# A nanobody against bacterial ferredoxin, mutation by mutation

Target, a bacterial ferredoxin: MATHFVTLITPEGETRLECSEDLSILDTASAHGLALPAVCRGGACSACVAKQVAGEAPDQSEQSYLSDEEVEAGYVLLCVAYARGECSFETHKTAEYLEQLAAKEV

Starting nanobody: QVQLQESGGGLVQAGGSLRLSCAGSGRFLEDFIPAWFRQAPGKEREFVSSIMSGGDIIVYRDSVKGRFTIARDNAANAVYLQMNSLKPEDTAVYYCAAVELFSSRFYWGQGTQVTVSS

Predicted structure:
Amino acid sequence: MATHFVTLITPEGETRLECSEDLSILDTASAHGLALPAVCRGGACSACVAKQVAGEAPDQSEQSYLSDEEVEAGYVLLCVAYARGECSFETHKTAEYLEQLAAKEV
Amino acid sequence: QVQLQESGGGLVQAGGSLRLSCAGSGRFLEDFIPAWFRQAPGKEREFVSSIMSGGDIIVYRDSVKGRFTIARDNAANAVYLQMNSLKPEDTAVYYCAAVELFSSRFYWGQGTQVTVSS
Repeated sequence: MATHFVTLITPEGETRLECSEDLSILDTASAHGLALPAVCRGGACSACVAKQVAGEAPDQSEQSYLSDEEVEAGYVLLCVAYARGECSFETHKTAEYLEQLAAKEV
Repeated sequence: QVQLQESGGGLVQAGGSLRLSCAGSGRFLEDFIPAWFRQAPGKEREFVSSIMSGGDIIVYRDSVKGRFTIARDNAANAVYLQMNSLKPEDTAVYYCAAVELFSSRFYWGQGTQVTVSS
């Protein structure tokens, strides 16, 4: 079973998890008792948004909310993000995400 | 689409309180994510607070956490921002926003001025 270490930097502290490639990072966190924000759980809203700060880009091909530019900037929807290598994320980024989204609106 | 109307702004001394209201049209609370933003003179518009998932998820800008409280009222089709312990740096035009679900489109109210004097 392929697994990868994923580091989640939350407002309460840093947690390192061993994540299977077959389980989303959100679901892995829940299984380890770490409650992360989520609403739709299908990659269609910003509630579970995080920002990648290190490591291999996860597979989030199921997400449909983030623009290509936002994905390139490191935004990740953890509810449909699957680790493909060692990686690290800052969680609870909805406020930052919505602020940058509003700034792009004309 | 949705139309938004803010009210409740005004002049208040530091340490005081104000309650902002945002009344929305149509399916404001069902089809949109309500949010409050603010813009001080010469600065960019910044996020203040949002209430999502029927009230289950509430987000605040760090600088207002513990002082501001967002709430929704389904019967009035409205959201509120209770602002306590106001500081001069909270002075801004406060905007109600509706972020359309499953898209990146914003709808904005006209704004309401909040002025906090020392």

The site on the target combines a helical surface (T94, A95, L98, E99, L101, A102, E105) with loop residues (P37, V39, A44, C45, S46, A47, Y65). Numbering is sequential along each chain, not by an antibody scheme.

At the start, the nanobody's framework lies against the helical part: F37 and W108 meet target A102, F47 covers target A95 and E99, and R61 forms a salt bridge with that glutamate. CDR2 reaches target T94, while CDR3 stretches from target A44 and Y65 to E105. All structures and binding effects here are computed, not measured.

## I57W

Binder I57, in CDR2, only grazes target A38 and V39. The tryptophan mutant scores level with the starting design and is not kept. W57 packs against target A35, L36 and P37, but this extra loop contact brings no predicted gain.

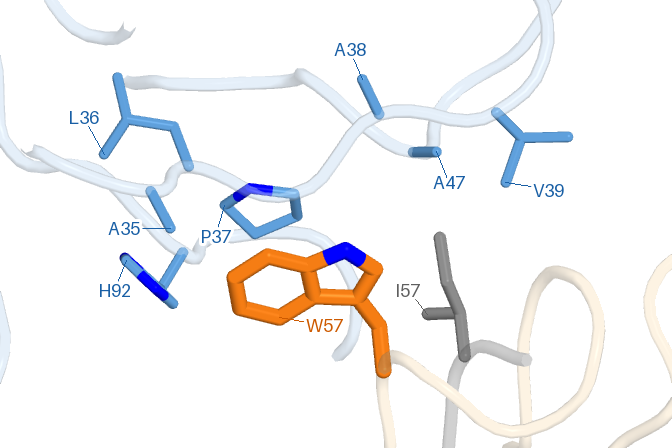
I57W beside target A35 to V39, with the old side chain gray, the new one orange and target residues blue. Dashes in these pictures mark polar contacts in a single prediction; some don't hold up in repeat predictions, and the text doesn't count them.

## S50G/F106L

Binder S50, in CDR2, has no consistent target contact, while F106, in CDR3, rests on target L101, A102 and E105. The pair scores about the same as the start, which stays. G50 makes no lasting contact either. L106 keeps the phenylalanine's partners and adds a backbone hydrogen bond to target E105, suggesting that this patch can accept a sizeable aliphatic group in place of a ring.

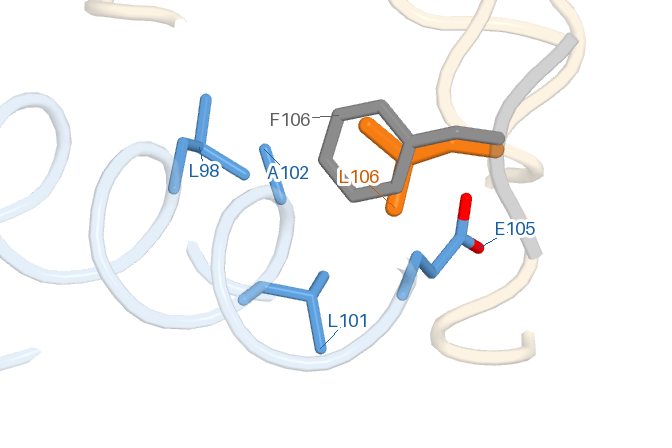
F106L with target L98, L101, A102 and E105.

## S53T/F106Y

Binder S53, in CDR2, brushes target V39, and F106 lies on the helical patch around target A102. This mutant scores far below the starting design. No reliable bound arrangement emerges, so there are no contacts to interpret. The tyrosine's hydroxyl may be costly to bury, but the threonine's added branch could also contribute.

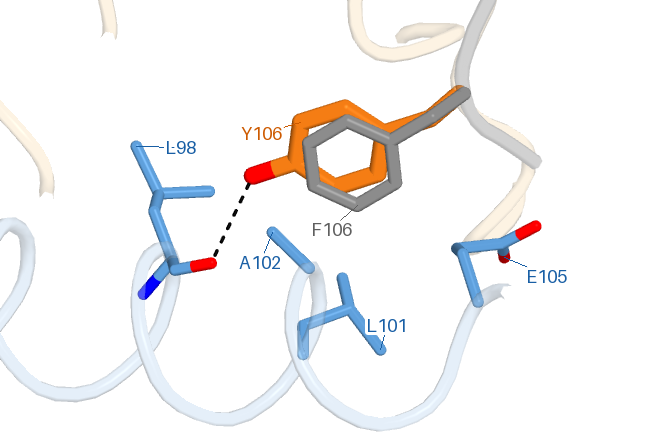
F106Y shown against target L98, L101, A102 and E105.

## F102I/S104F

Both mutations fall in CDR3, where F102 touches target A44 and S104 touches target L101. Together they score below the start, and the model cannot place the nanobody with confidence. A phenyl ring might crowd the space a serine occupied, or the branched isoleucine might strain the loop.

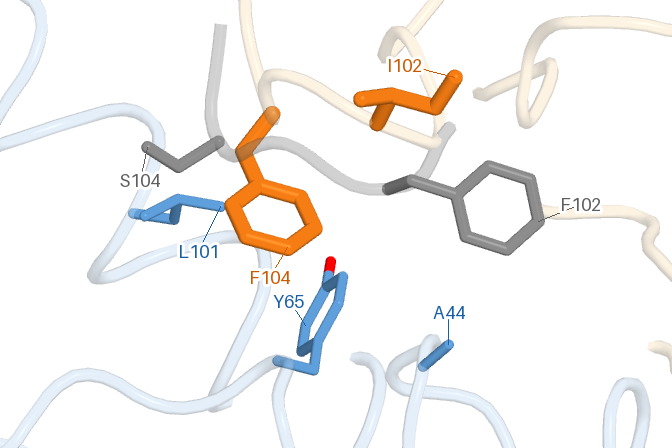
F102I/S104F near target A44, Y65 and L101.

## S50D/S103W

Binder S50 makes no regular contact, and S103, in CDR3, has a backbone hydrogen bond to target Y65. The mutant scores far below the starting design, with no dependable pose. Burying an aspartate's charge near target L98 is one plausible cost and accommodating an indole is another, but the pair cannot separate them.

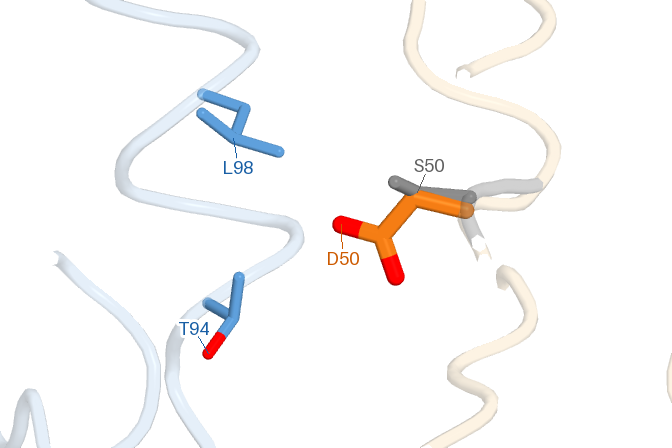
S50D next to target T94 and L98.

## M52A/F102Y

Binder M52, in CDR2, packs against target T94, and F102 against target A44. The result scores below the start. A52 loses T94 and merely skims target V39, whereas Y102 keeps its A44 contact. Lost hydrophobic packing at position 52 is the more visible explanation, though the new hydroxyl may matter too.

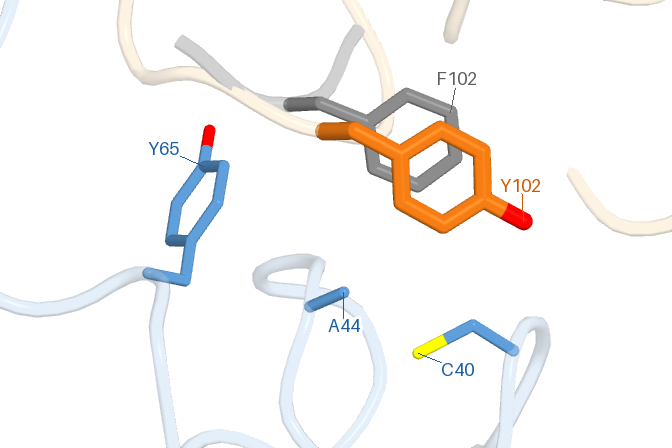
F102Y with target C40, A44 and Y65.

## S103Y/F106Y

Tyrosines replace binder S103, which bonds to target Y65 through its backbone, and F106, which covers target L101, A102 and E105. This combination scores far below the starting design and yields no trustworthy pose. F106Y now features in two large drops, making it a suspect, although neither isolates it.

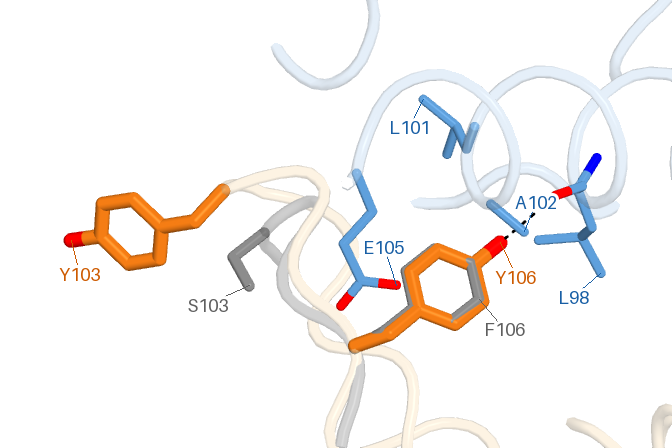
S103Y/F106Y, with target L98, L101, A102 and E105 drawn.

## V59T/S103F

Binder V59, in CDR2, is in slight contact with target A95, and S103 holds the backbone bond to target Y65. The mutant scores on a par with the start and is set aside. T59 settles against A95, while F103 loses the bond and only grazes Y65. These effects may offset each other. Either way, a ring at 103 can be tolerated, so aromatic bulk alone is an incomplete explanation for the earlier drops.

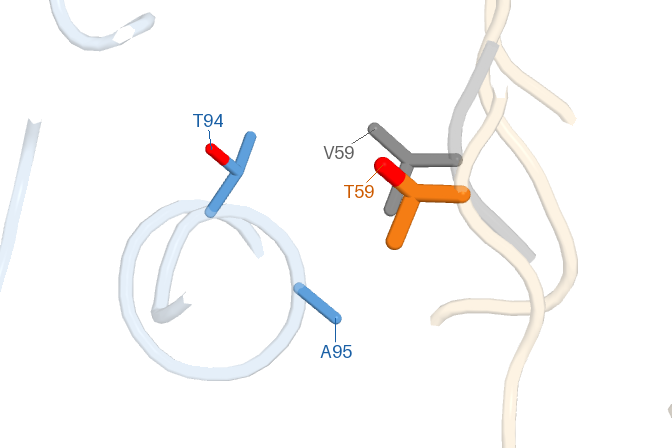
V59T beside target T94 and A95.

## S53Y

Binder S53 just reaches target V39. With tyrosine there, the design scores much as before, and the start remains the best design so far. Y53 packs on target V39 and A47. The contacts do not explain why covering this nonpolar surface earns nothing.

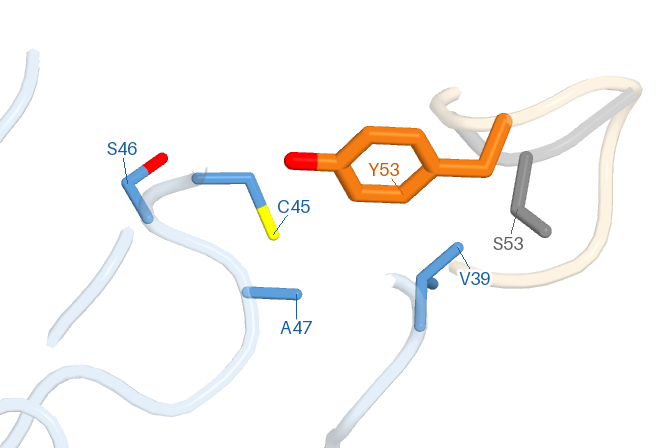
S53Y among target V39, C45, S46 and A47.

## M52W

Binder M52 rests on target T94. The tryptophan mutant scores far above the start and becomes the best design so far. W52 retains T94 and adds target V39 and A47. The broad, rigid indole probably fills the space between helix and loops better than a slender methionine. That fits the drop when alanine occupied this position, and here the gain belongs to a single mutation.

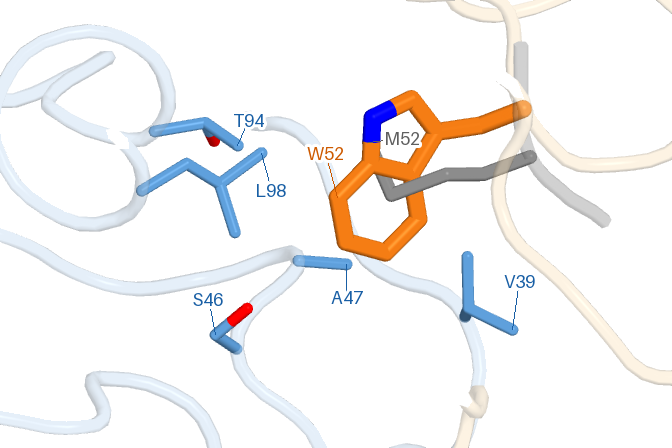
M52W with target V39, S46, A47, T94 and L98.

## L101M

On the M52W background, binder L101, in CDR3, lightly touches target A44, C45 and Y65. Methionine scores no differently to speak of and is not carried forward. M101 has the same faint contacts, and binder V59 picks up target T94. Exchanging similar hydrophobic side chains seems to matter little at such a loose contact.

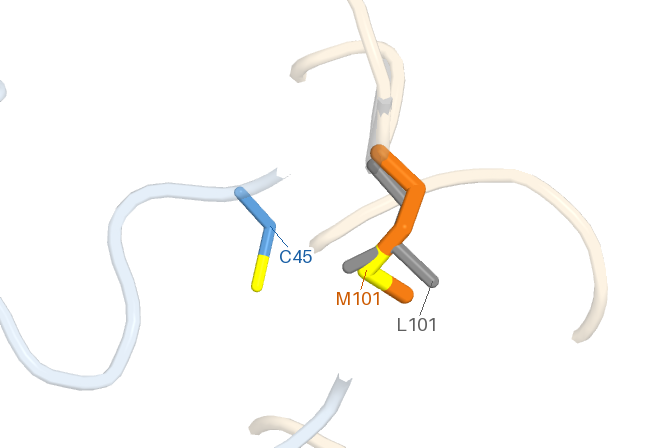
L101M near target C45.

## L101N/F106Y

Binder L101 skims target A44, C45 and Y65, while F106 packs on target L101, A102 and E105. The pair scores far below the M52W design. N101 has no stable contact. Y106 keeps its packing and hydrogen-bonds to the backbone of target L98, while binder F37 loses L98 and V59 gains target T94. The new bond may not repay the cost of burying a hydroxyl and disturbing nearby packing, though the asparagine could share responsibility.

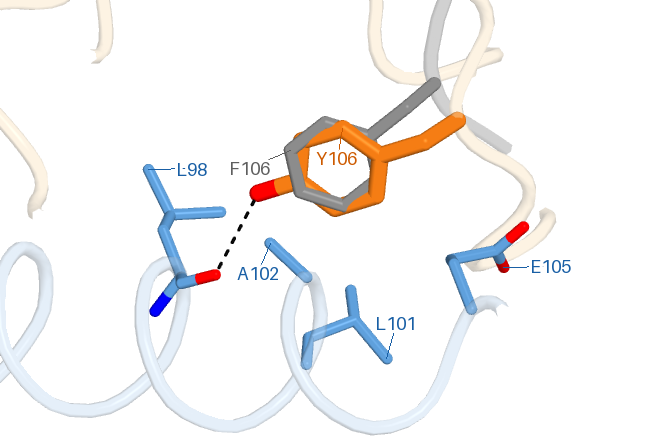
F106Y alongside target L98, L101, A102 and E105.

## I57F/S104T

In the M52W design, binder I57 packs on target P37 and S104 on target L101. This mutant scores above it and takes over as the best design so far. F57 spreads across target P37, V39, A47 and T94, and T104 adds target Y65. Binder W52 also gains target C45, and V59 gains T94.

The phenyl ring may extend the hydrophobic cluster around W52, which was absent when I57W was tried, and threonine's methyl may fill a small gap. Neither mutation can be credited alone.

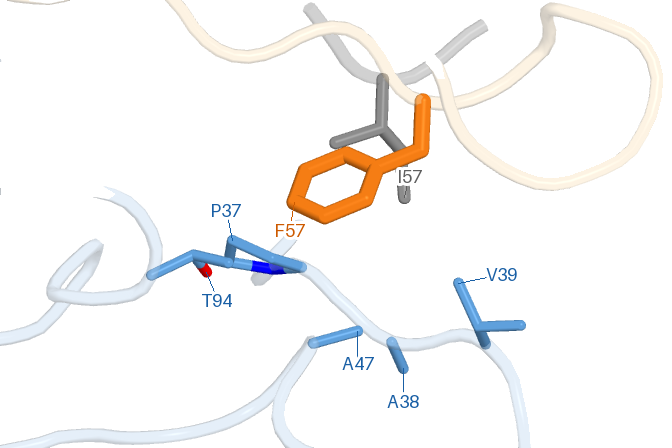
I57F against target P37, A38, V39, A47 and T94.

## V99L/F102G

In CDR3, binder V99 has no persistent target contact and F102 packs on target A44. The mutant scores above the best design so far, and both mutations are carried forward. L99 brushes target Y65, L98 and L101, G102 skims target A44 and Y65, and binder W52 now packs on target L98.

Glycine may let the loop settle in a way that phenylalanine, isoleucine and tyrosine do not, or the longer leucine may support the interface. The new residues' light contacts leave this unresolved.

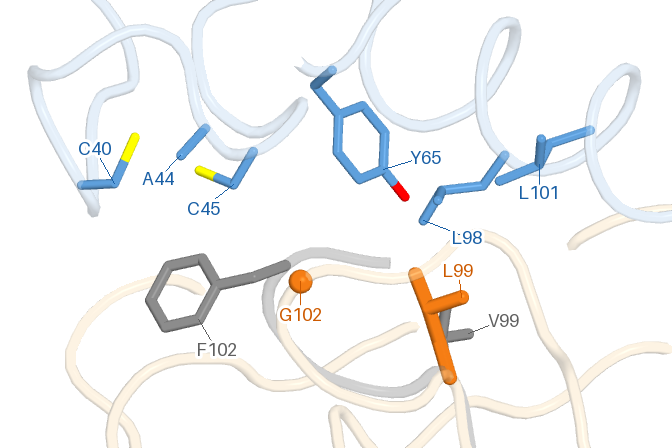
V99L/F102G with target C40, A44, C45, Y65, L98 and L101.

## T104V/F106V

Binder T104 contacts target Y65 and L101. F106 packs on target L101, A102 and E105, with a backbone bond to E105. The double valine mutant scores far below the best design so far. V104 keeps the threonine's partners, but V106 no longer holds any. Target L98 gains packing from binder F37 and L99 and loses it from W52. Valine is probably too short to reach a surface that leucine and phenylalanine both cover, although losing the hydroxyl at 104 may also count.

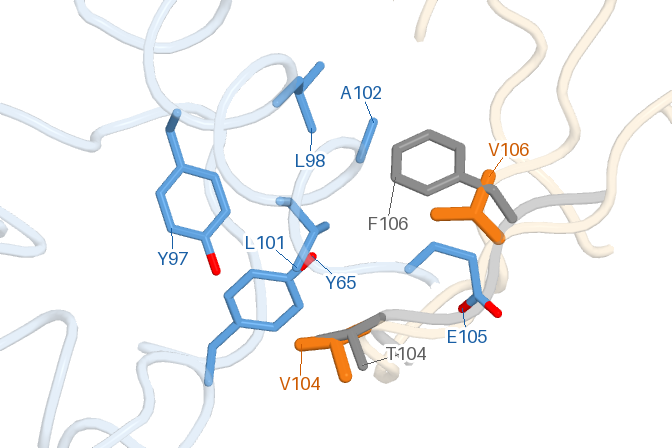
T104V/F106V with target Y65, Y97, L98, L101, A102 and E105.

## S50N/V59I

Binder S50 now grazes target L98, and V59 packs on target T94 and A95. Enlarging both gives a mutant that scores below the best design so far. N50 still only grazes L98, I59 loses A95, and binder W52 loses both T94 and L98. Either larger residue could be nudging the tryptophan off the helix.

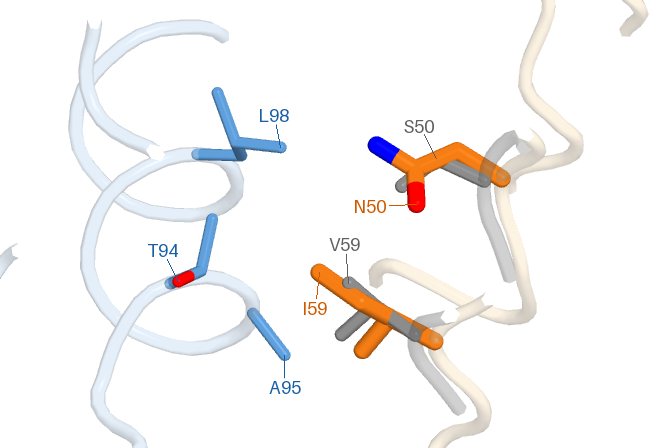
S50N/V59I beside target T94, A95 and L98.

## S50L

Binder S50, in faint contact with target L98, is replaced on its own. Leucine scores below the best design so far. L50 barely reaches target T94 and L98, while binder W52 loses both and F47 loses its packing on target E99. Position 50 appears to need a small residue: the glycine mutant held level, whereas those with aspartate, asparagine or leucine all fell.

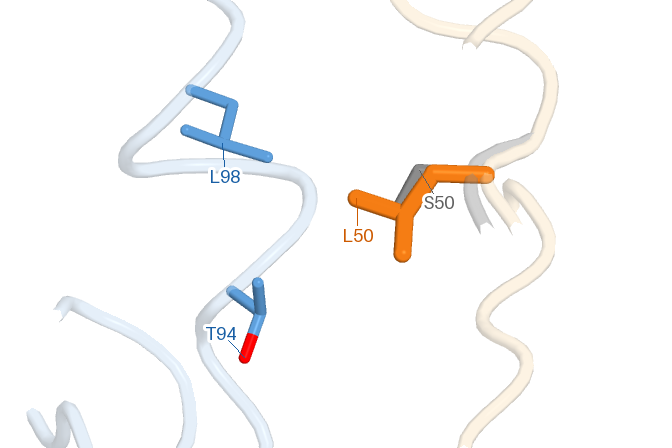
S50L with target T94 and L98.

## F57L/S103R

Binder F57 lies on target P37, V39 and A47, and S103 makes its backbone bond to target Y65. The mutant scores about even with the best design so far, which is retained. L57 and R103 preserve those contacts, and binder L99 gains packing on target L101. Leucine seems sufficient for this loop patch, and a backbone bond can survive a very different side chain.

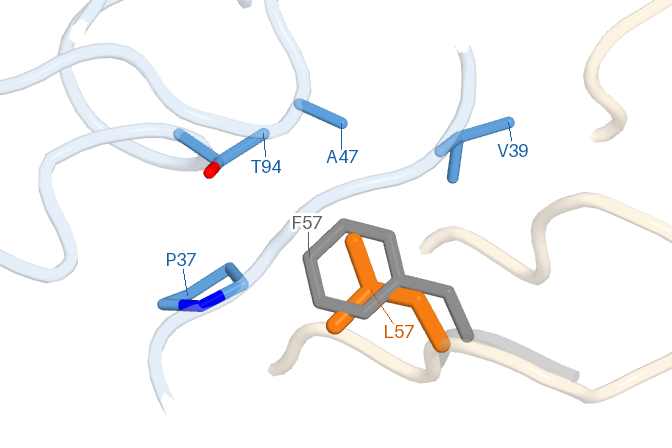
F57L over target P37, V39, A47 and T94.

## The resulting design

The best design overall carries M52W/I57F/V99L/F102G/S104T. It scores far above the start, and its interface is predicted with confidence.

Final nanobody: QVQLQESGGGLVQAGGSLRLSCAGSGRFLEDFIPAWFRQAPGKEREFVSSIWSGGDFIVYRDSVKGRFTIARDNAANAVYLQMNSLKPEDTAVYYCAALELGSTRFYWGQGTQVTVSS

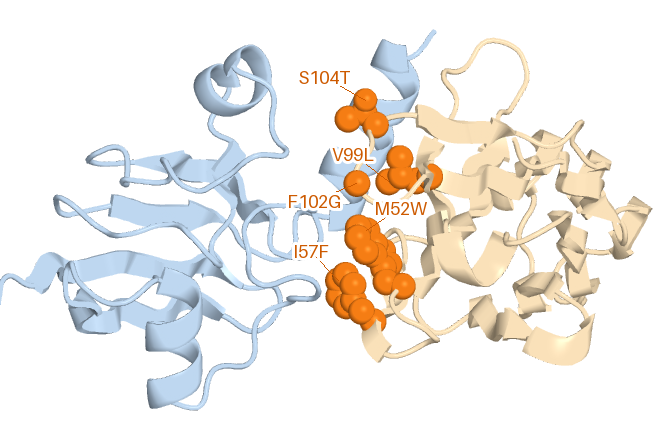
The whole final complex, with the target pale blue, the binder pale orange and side chains that differ from the start as orange spheres.

## What this target wants

The predictions favor a binder that joins the target's loops to its helical surface with hydrophobic packing. The clearest preference is tryptophan at binder position 52, spanning target V39, C45, A47, T94 and L98. Beside it, phenylalanine or leucine at 57 covers target P37, V39 and A47, and V59 rests on target T94 and A95.

In CDR3, the predictions favor phenylalanine or leucine at 106, against target L101, A102 and E105. Threonine at 104 and the L99/G102 pair belong to the best design, though each was introduced with a partner mutation. Position 103 bonds to target Y65 through its backbone and tolerates some variety.

Binder framework residues F37, F47, W108 and R61 also carry the modelled interface, with R61 pairing with target E99, but none was varied. Binder E46 sits near that same glutamate, a possible repulsion that remains untested.

The predictions argue against anything larger than serine at binder position 50 and, from paired mutations only, against alanine at 52 and tyrosine or valine at 106. Extra contact alone, as with I57W or S53Y, need not improve predicted binding.